Designing a nanobody against an ArsR/SmtB family metalloregulator

The target is an ArsR/SmtB family transcription factor from Gammaproteobacteria, possibly one domain of the full protein. Members of this family typically repress genes until they sense a metal or metalloid. The site is a composite surface, where a short loop leaving a helix is flanked by strands and further helices. The binder is a nanobody of 123 residues. Nothing here has been made or tested: structures and binding outcomes alike are computed.

Target sequence: MNQIDISPLALFKCLAQDTRLKTLLLLSEKGPLCVCDLTESLKLSQPKISRHLADLRACQLVTDERRGKWVYYHLNPALPHWVTSVLNTTLNNNSEYLGEALSQLCCATTCD

Starting nanobody: QVQLQESGGGLVQAGGSLRLSCAASGRTFSRYNMGWFRQAPGKEREFVTAIAAYNGFTNYADSVKGRFTISRDNAKNTAYLQMNSLKPEDTAVYYCAGNSGWIGYNSDYIDYWGQGTQVTVSS

In silico complex, binder last:
């Protein structure tokens, strides 16, 4: 698989914002999510979430995919293993950081 | 502690269909993202498909799009892989995967694997 080349400094600069970090951790845990999922999970306005997603795309950390009338964001599949390891390790060792955001996604039937 | 057991593999002629099942033991099946990987002789284990626990989002490897369908039945603690229009290139051992995080192409972070079931497609 062809992998993108991202420096550690570039990665951590992009992650050094609460909403961007939480967004990436949610995508690492739950898989692809749309903007409405993220607004419900993070309790932020849709324009604010969309701006952070644009920043994450500019960092090459997320990509989007249209499925019908919805756009789903997901981790960039070309991310090198060391980057996904950082995200997974962070997620696995910091459950309380994402806890409220995960609980606010708990109503899966509302997003069907 | 989750155990995964695949079934439904076998020998089939090219153009045929098979349905694989992956039965999970344990009380938390509905929380796990589920997927299928496969390994052909002499090749690395590769991603086939995954289905998200949260919203049912499905992803497929390009080589199987349009032919394979993943589904899950939380009431039966079972994931399924419907394989249609099978080709000899689909011959492999198919492994069920269960993961608390999303299932991407990288198999290094999979929590649970099944034992595998052989699918052989003859021409």
């Amino acid at each position: 698989m062809n992998q993108i080349d991202i420096s550690p400094l570039a990665l951590f600069k992009c992650l050094a914002q609460d909403t961007r970090l939480k967004t990436l951790l949610l995508l690492s845990e739950k898989g692809p999510l749309c903007v409405c999922d993220l607004t419900e999970s993070l309790k932020l306005s849709q324009p604010k979430i969309s701006r952070h997603l644009a920043d994450l795309r500019a960092c090459q950390l997320v990509t989007d995919e249209r499925r019908g009338k919805w756009v789903y964001y997901h981790l960039n599949p070309a991310l090198p293993h060391w980057v996904t390891s950082v995200l997974n390790t962070t997620l696995n060792n910091n459950s309380e950081y994402l806890g409220e955001a995960l609980s606010q996604l708990c109503c899966a039937t509302t997003c069907d | 502690q989750v155990q995964l057991q695949e079934s439904g593999g076998g020998l089939v002629q090219a153009g045929g269909s098979l349905r694989l099942s992956c039965a999970a033991s344990g009380r938390t099946f509905s929380r796990y993202n589920m997927g299928w990987f496969r390994q052909a002789p002499g090749k690395e284990r590769e991603f086939v498909t995954a289905i998200a626990a949260y919203n049912g989002f499905t992803n497929y490897a390009d080589s199987v799009k349009g032919r394979f369908t993943i589904s899950r039945d939380n009431a039966k603690n079972t994931a399924y892989l419907q394989m249609n229009s099978l080709k000899p290139e689909d011959t492999a051992v198919y492994y069920c995967a269960g993961n608390s995080g999303w299932i991407g192409y990288n198999s290094d972070y999979i929590d649970y694997w099944g034992q595998g079931t052989q699918v052989t497609v003859s021409s």

Numbering runs sequentially along each chain rather than by an antibody scheme. In the starting model, the binder's Asn33 (CDR1) hydrogen-bonds to the backbone of target Glu29. From CDR2, Tyr54 lies against target Lys30, Leu33, Asp37, Leu105 and Ala108, Asn55 bonds to the backbone of Pro32, Phe57 covers Pro32, Arg67 and Tyr72, and the Thr58 backbone bonds to Arg67. From CDR3, Trp102 meets the target's Ser28 to Pro32 stretch, Tyr105 touches Met1, Asn106 bonds to His81, and Tyr109 sits against Ser85 and Asn88.

Each round applies one or more replacements to the reference, the best design so far, and is compared with it. Replacements always name binder positions.

Round 1 makes W102V in CDR3, and the predicted effect is strongly negative. Trp102 forms backbone-to-backbone hydrogen bonds with target Ser28 and Glu29 while resting on Gly31 and Pro32. With valine, the model cannot place the binder reliably. Glycine and proline offer an exposed surface well suited to a flat ring, which a short, branched side chain probably cannot cover.

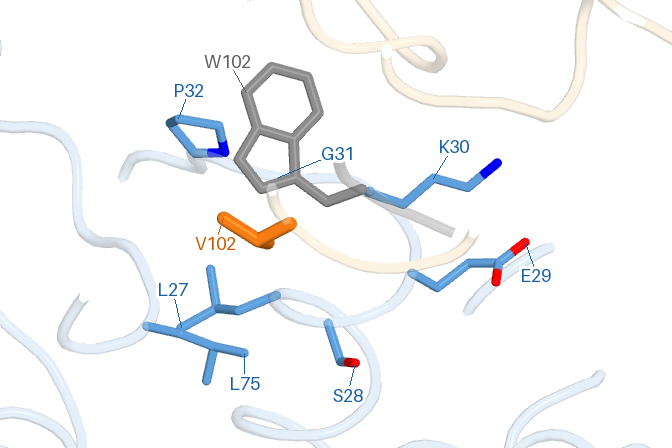
W102V near target Ser28, Glu29, Gly31 and Pro32, with the old side chain gray, the new one orange and target residues blue. Throughout, dashed lines are the polar contacts of just the one model drawn; the text counts only contacts that most of the models share.

Round 2 combines R31T in CDR1 with Y54R in CDR2, and the design ranks far lower. Binder Arg31 has no lasting contact to lose, whereas Tyr54 lies across a partly greasy patch and hydrogen-bonds to target Asp37. No dependable complex emerges. Losing the ring is the more obvious suspect, but this round cannot separate the two replacements.

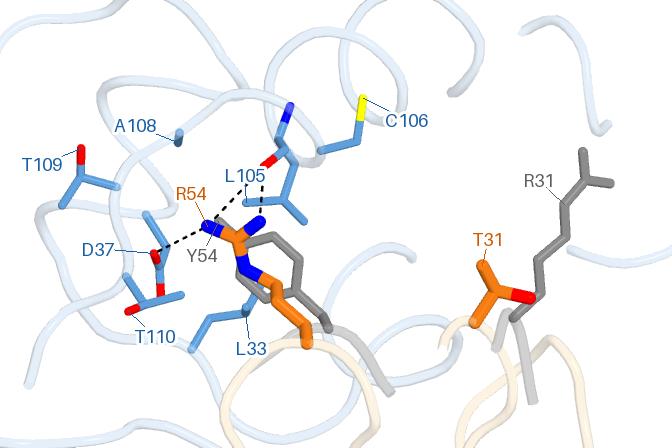
Y54R and R31T, with target Leu33, Asp37, Leu105 and Ala108 drawn.

Round 3 pairs Y54N with Y109L in CDR3. By the model, this variant is much less likely to bind. It removes the ring beside target Leu33 and Leu105, along with the tyrosine that hydrogen-bonds to Ser85 and leans on Asn88. Asparagine offers little nonpolar surface and leucine has no hydroxyl, so either could contribute, and the binder's placement is too uncertain to tell.

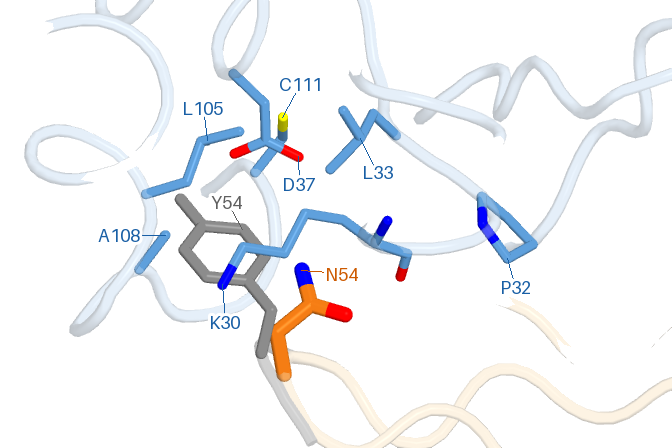
Y54N among target Lys30, Leu33, Asp37 and Leu105.

With Y54L alone in round 4, predicted affinity falls. Leucine still touches target Lys30 and Leu105, but loses tyrosine's contacts with Leu33 and Ala108 and its bond to Asp37. Being hydrophobic is apparently not enough here. The missing ingredient could be the ring's reach or its hydroxyl.

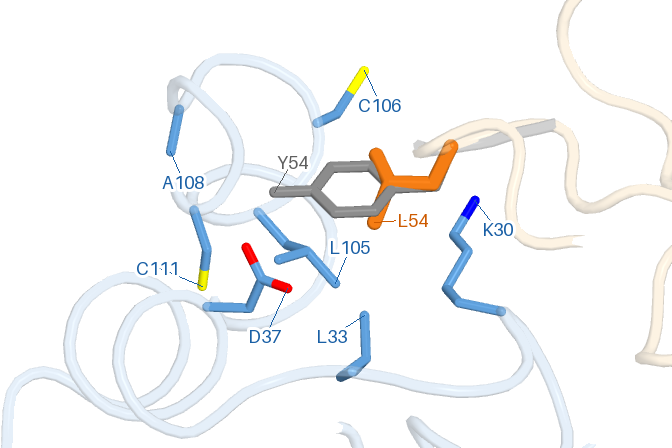
Y54L beside target Lys30, Leu33, Asp37 and Leu105.

Round 5 introduces N33R in CDR1 and N106H in CDR3, with a large negative predicted effect. Binder Asn33 bonds to the backbone of target Glu29, and Asn106 bonds to and rests against His81. The variant has no settled position on the target. Hydrogen bonds are demanding about distance and angle, so larger side chains may spoil them, though neither replacement can be blamed individually.

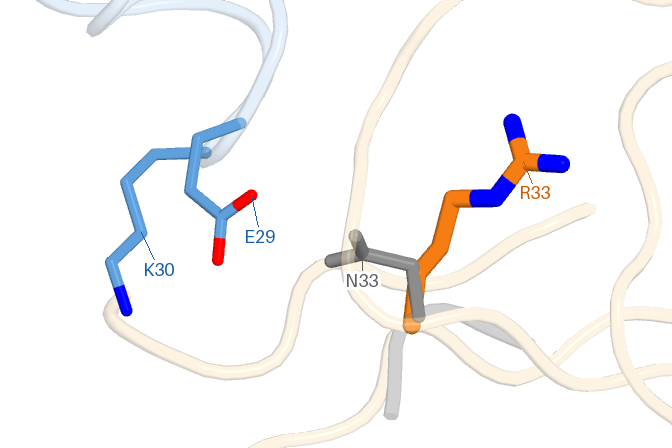
N33R next to target Glu29 and Lys30.

In round 6, G101N in CDR3 makes predicted affinity rise. Glycine only grazes target Ser28 and Glu29, while asparagine reaches Asn92 and hydrogen-bonds to it. An amide can both donate and accept such bonds, which suits it to this polar helix face, and the added link plausibly explains the gain. This design becomes the reference.

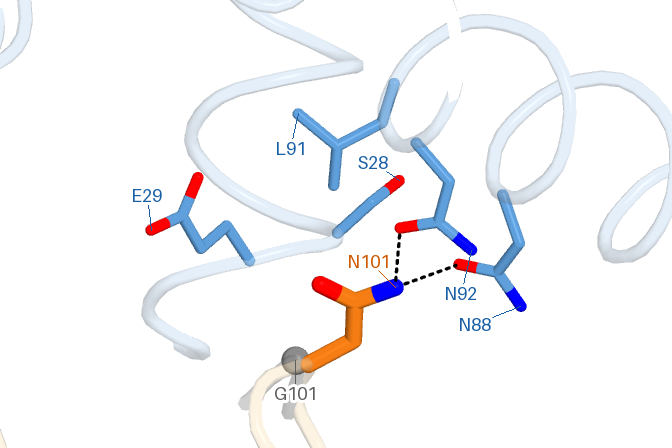
G101N with target Ser28, Glu29, Asn88 and Asn92.

Round 7 tries Y109F, and the design ranks lower. In the new reference, binder Tyr109 no longer holds a consistent contact. Phenylalanine settles against target Ser85 and Asn88, but the binder's neighboring Asp108 stops resting on His81. The trade may be unfavorable in this version of CDR3, a reminder that a new contact must be weighed against what shifts around it.

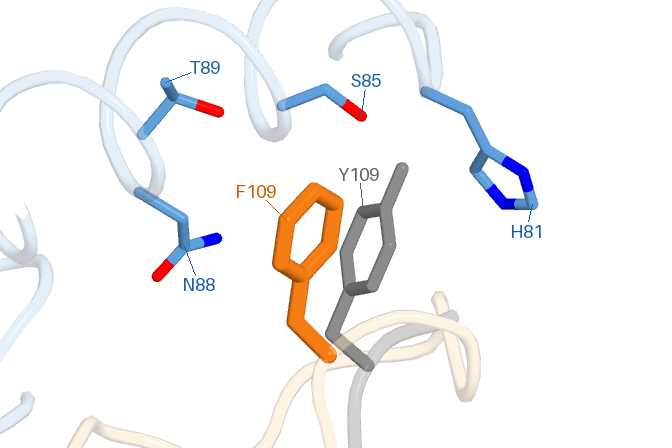
Y109F beside target His81, Ser85 and Asn88.

Round 8 brings N101G and D108E, both in CDR3, and predicted affinity falls sharply. Restoring glycine gives up the bond to target Asn92. Binder Asp108 bonds to and lies against His81, whereas the longer glutamate only brushes His81 and Ser85. Elsewhere, binder Tyr109 gains contact with target Asn88 and Tyr54 loses Lys30. The drop is larger than round 6's gain, hinting that glutamate adds a cost of its own.

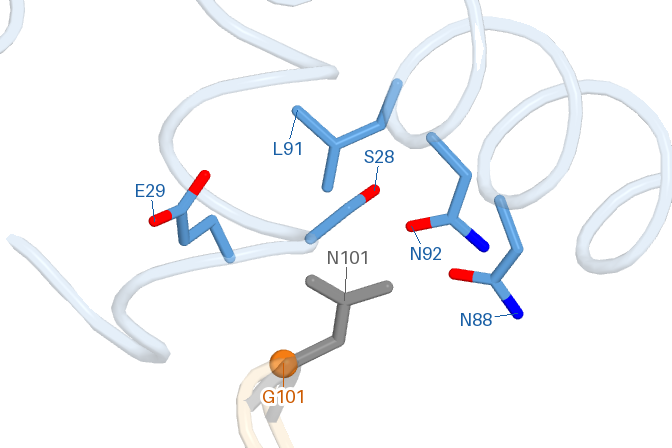
N101G near target Ser28, Glu29, Asn88 and Asn92.

Y54F, in round 9, leaves predicted affinity about unchanged. In the reference, Tyr54 hydrogen-bonds to target Asp37 and the backbone of Leu105. Phenylalanine forms neither bond but stays against Lys30, Leu33, Leu105 and Thr110, while binder Asn101 picks up contact with Glu29. Set beside the leucine result, this suggests that the ring matters more than the hydroxyl. The reference keeps tyrosine.

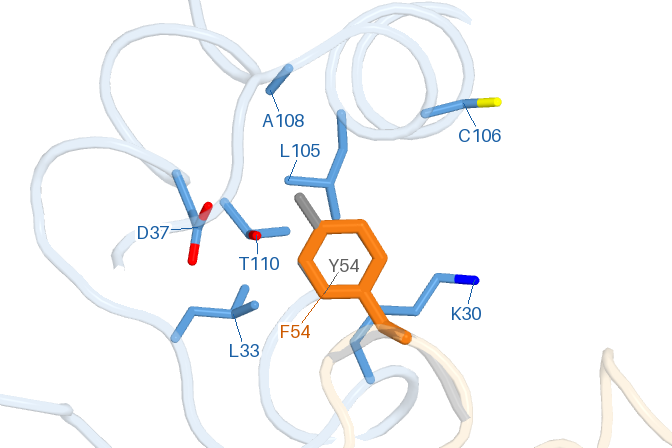
Y54F among target Lys30, Leu33, Asp37, Leu105 and Thr110.

Round 10 joins N33S to N101G, and the model finds the variant far less likely to bind. The asparagines that bond to the target's Glu29 backbone and Asn92 are both gone, and no trustworthy arrangement remains. Since the starting design docks with Gly101, suspicion falls on Ser33, which may be too short to reach that backbone.

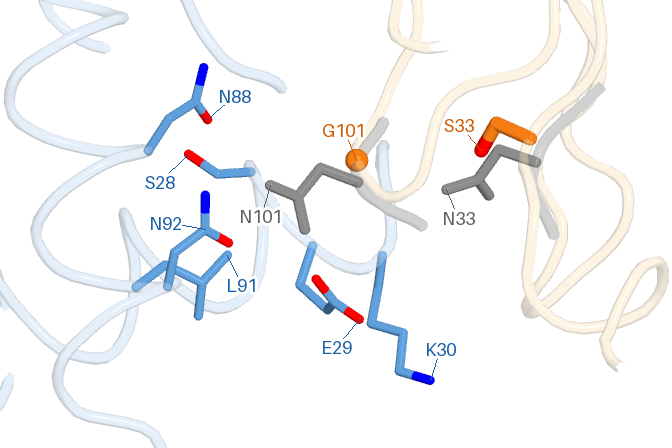
N101G and N33S, with target Glu29, Lys30, Asn88 and Asn92 drawn.

Round 11 makes Y54R and N101S. The predicted effect is heavily negative, even though the new contacts look attractive. Arg54 forms a salt bridge with target Asp37 and keeps both the backbone bond and the contact with Leu105, but leaves Lys30, Leu33 and Thr110. Ser101 bonds to Glu29 instead of Asn92. The shares of the loss are unknown, but these polar links evidently do not repay what is given up.

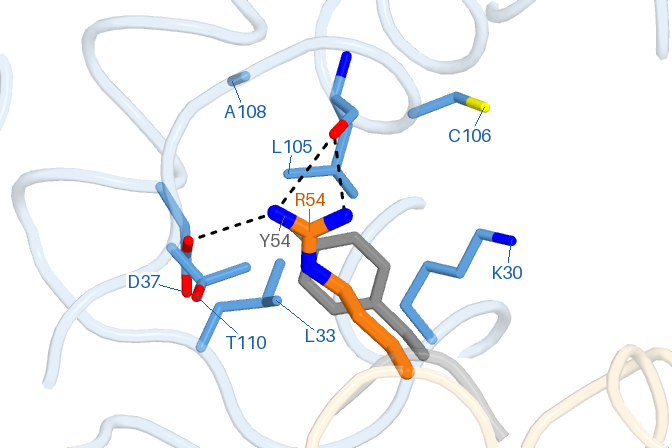
Y54R beside target Lys30, Leu33, Asp37 and Leu105.

For round 12, F57L in CDR2 accompanies S100K in CDR3, and the design ranks much lower. Leucine touches the same target residues as phenylalanine: Pro32, Arg67 and Tyr72. Lys100, like the serine before it, skims Glu29, and now also Asn92. Binder Tyr54 loses its bond to the target's Leu105 backbone. These modest changes do not explain so large a drop. An aromatic ring may suit proline, arginine and tyrosine better than leucine does, or the lysine may be poorly accommodated.

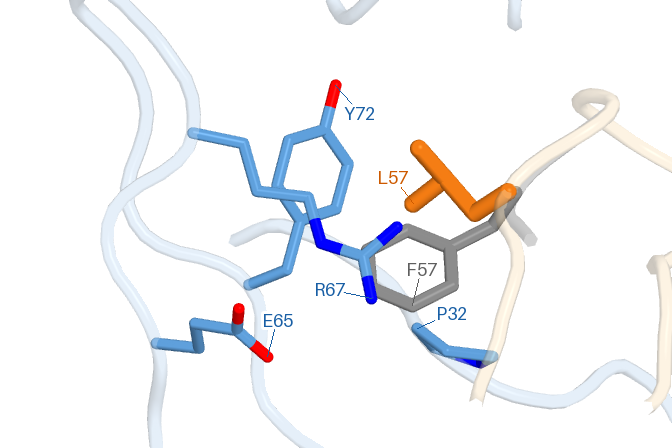
F57L against target Pro32, Arg67 and Tyr72.

With N33R and Y109D in round 13, predicted affinity falls steeply. Arg33 loses the bond to the target's Glu29 backbone and finds no stable substitute. Asp109, unlike tyrosine, bonds to target His81 and Thr84. Binder Asn101 gains contact with Glu29, and Ile103 with Ser28 and Thr84, but the bonds from Tyr54 to Asp37 and from Asn101 to Asn92 disappear. Such scattered changes suggest that the binder has shifted, and either replacement could be responsible.

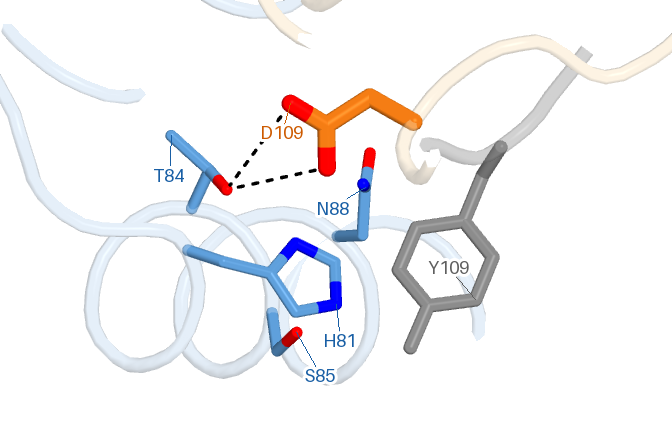
Y109D near target His81, Thr84, Ser85 and Asn88.

Round 14 tests Y54R by itself, and it ranks far below the reference. Tyrosine's contacts with target Lys30, Leu33, Asp37, Leu105 and Thr110 give way to a complex the model cannot define. Arginine is therefore enough to cause a large predicted loss without its partners from rounds 2 and 11. Despite the nearby aspartate, this patch seems to need a broad nonpolar face more than a positive charge.

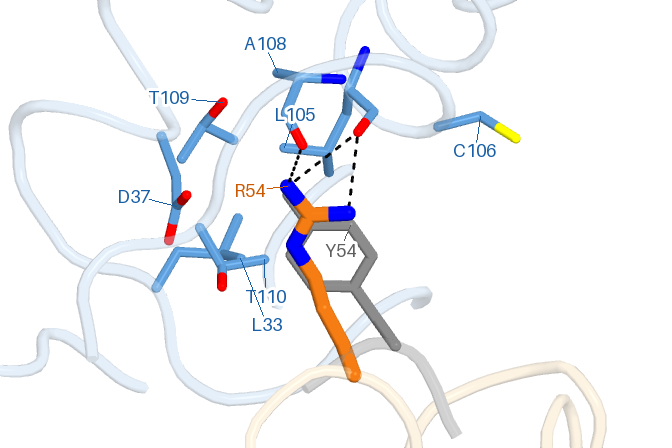
Y54R with target Leu33, Asp37, Leu105 and Thr110.

Round 15 makes W102D, leaving the binder far less likely to bind, by the model. As with valine, no reliable docking is found. Aspartate lacks a ring to lay over target Gly31 and Pro32, and brings negative charge near Glu29. Both substitutes retain the backbone atoms that bond to Ser28 and Glu29, so the tryptophan side chain probably helps hold that pairing in place.

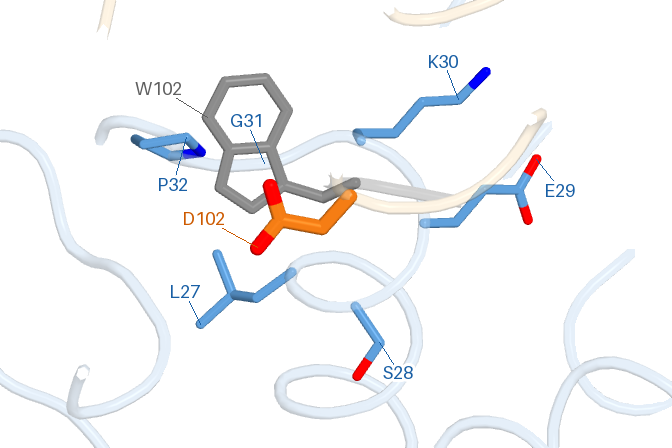
W102D laid onto the earlier design's pose, beside target Ser28, Glu29, Gly31 and Pro32.

In round 16, Y105E and Y109F together have a negative predicted effect. Binder Tyr105 rests on target Met1 and Pro77, while glutamate makes only a glancing contact with His81. Phe109 again lies against Ser85 and Asn88. Binder Asn106 gains a bond to target Ser85, but Tyr54 loses Lys30 and Asp108 no longer rests on His81. The result resembles Y109F alone, so glutamate offers no evident rescue.

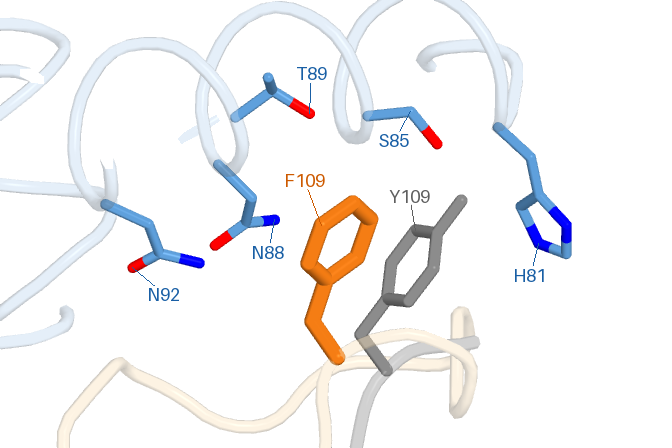
Y109F with target His81, Ser85, Asn88 and Thr89.

In round 17, Y105S and Y109F together have a positive predicted effect. Serine gives up target Met1 and Pro77 but hydrogen-bonds to His81. Binder Asn106 gains bonds to the His81 backbone and Ser85, and Phe109 lies against Ser85 and Asn88, although Asp108 again loses its packing with His81. Phe109 ranks lower with tyrosine or glutamate at 105, so serine makes the difference in this setting, perhaps by letting CDR3 sit closer to the helix. Serine without Phe109 is untested. Both replacements enter the reference.

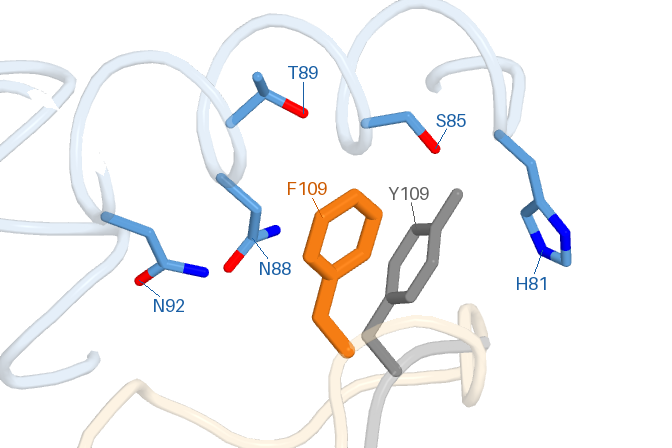
Y109F alongside target His81, Ser85, Asn88 and Asn92.

Round 18 couples Y54F with N99S in CDR3, and the design ranks higher. Phenylalanine drops the bond to target Asp37 while keeping Lys30, Leu33 and Leu105. Neither asparagine nor serine at 99 holds a persistent target contact, so the contacts do not account for the gain. Y54F was neutral earlier, which hints at an indirect effect of Ser99 on the loop, but the background has changed and neither can take sole credit. Both are carried forward.

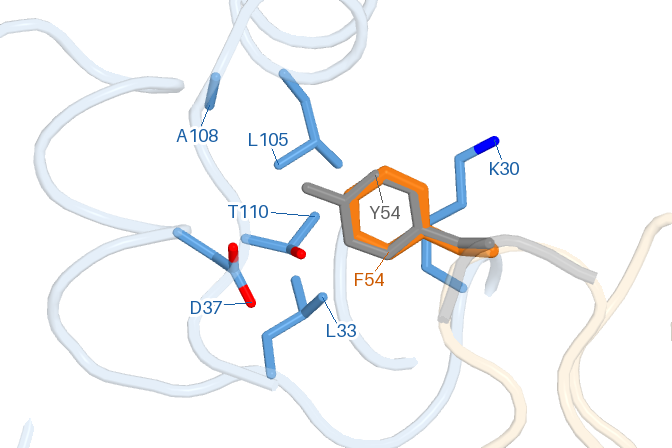
Y54F beside target Lys30, Leu33, Asp37 and Leu105.

Round 19 makes A52L in CDR2, and predicted affinity falls by a wide margin. Alanine only just reaches target Lys30, and with leucine the model finds no convincing complex. A light contact need not mean spare room: the larger side chain probably crowds the target loop or the binder's own neighboring residues.

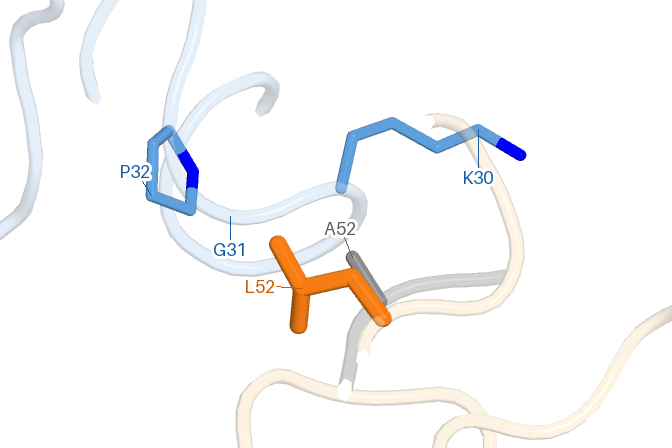
A52L near target Lys30, Gly31 and Pro32.

The best design overall is the reference from round 18, carrying Y54F, N99S, G101N, Y105S and Y109F. It ranks far higher than the start, and its modelled interface is confident.

Final nanobody: QVQLQESGGGLVQAGGSLRLSCAASGRTFSRYNMGWFRQAPGKEREFVTAIAAFNGFTNYADSVKGRFTISRDNAKNTAYLQMNSLKPEDTAVYYCAGSSNWIGSNSDFIDYWGQGTQVTVSS

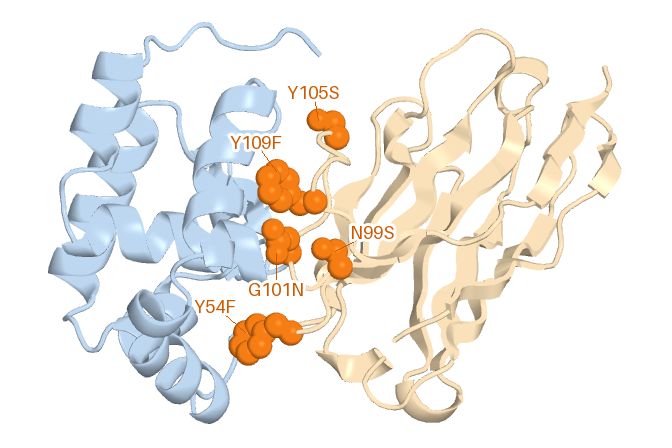
The whole final complex, with the target pale blue, the binder pale orange and side chains that differ from the start as orange spheres.

Around the target's Ser28 to Leu33 stretch, the predictions favor aromatic rings supported by backbone hydrogen bonds. Binder Trp102 covers Gly31 and Pro32, and phenylalanine or tyrosine at 54 spans Lys30, Leu33 and Leu105, with a bond to Asp37 apparently optional. Phe57 lies over Pro32, Arg67 and Tyr72, and Asn33 bonds to the Glu29 backbone, though the evidence for these two comes from paired replacements. Binder Asn55 and Thr58 keep their bonds to the target throughout the successive references' starting and final models, but were never varied.

Along the target helix from His81 to Asn92, the predictions favor compact, neutral polar side chains. Binder Asn101 bonds to Asn88 and Asn92, Ser105 to His81, and Asn106 to His81, Thr84 and Ser85. Phe109 rests on Ser85 and Asn88, and is favored only in company with Ser105. The changes to avoid, by the model, are shrinking Trp102, putting leucine or arginine at 54 and adding bulk at 52. Newly introduced charges deserve caution too, since every variant carrying one ranks lower, even when it forms a salt bridge.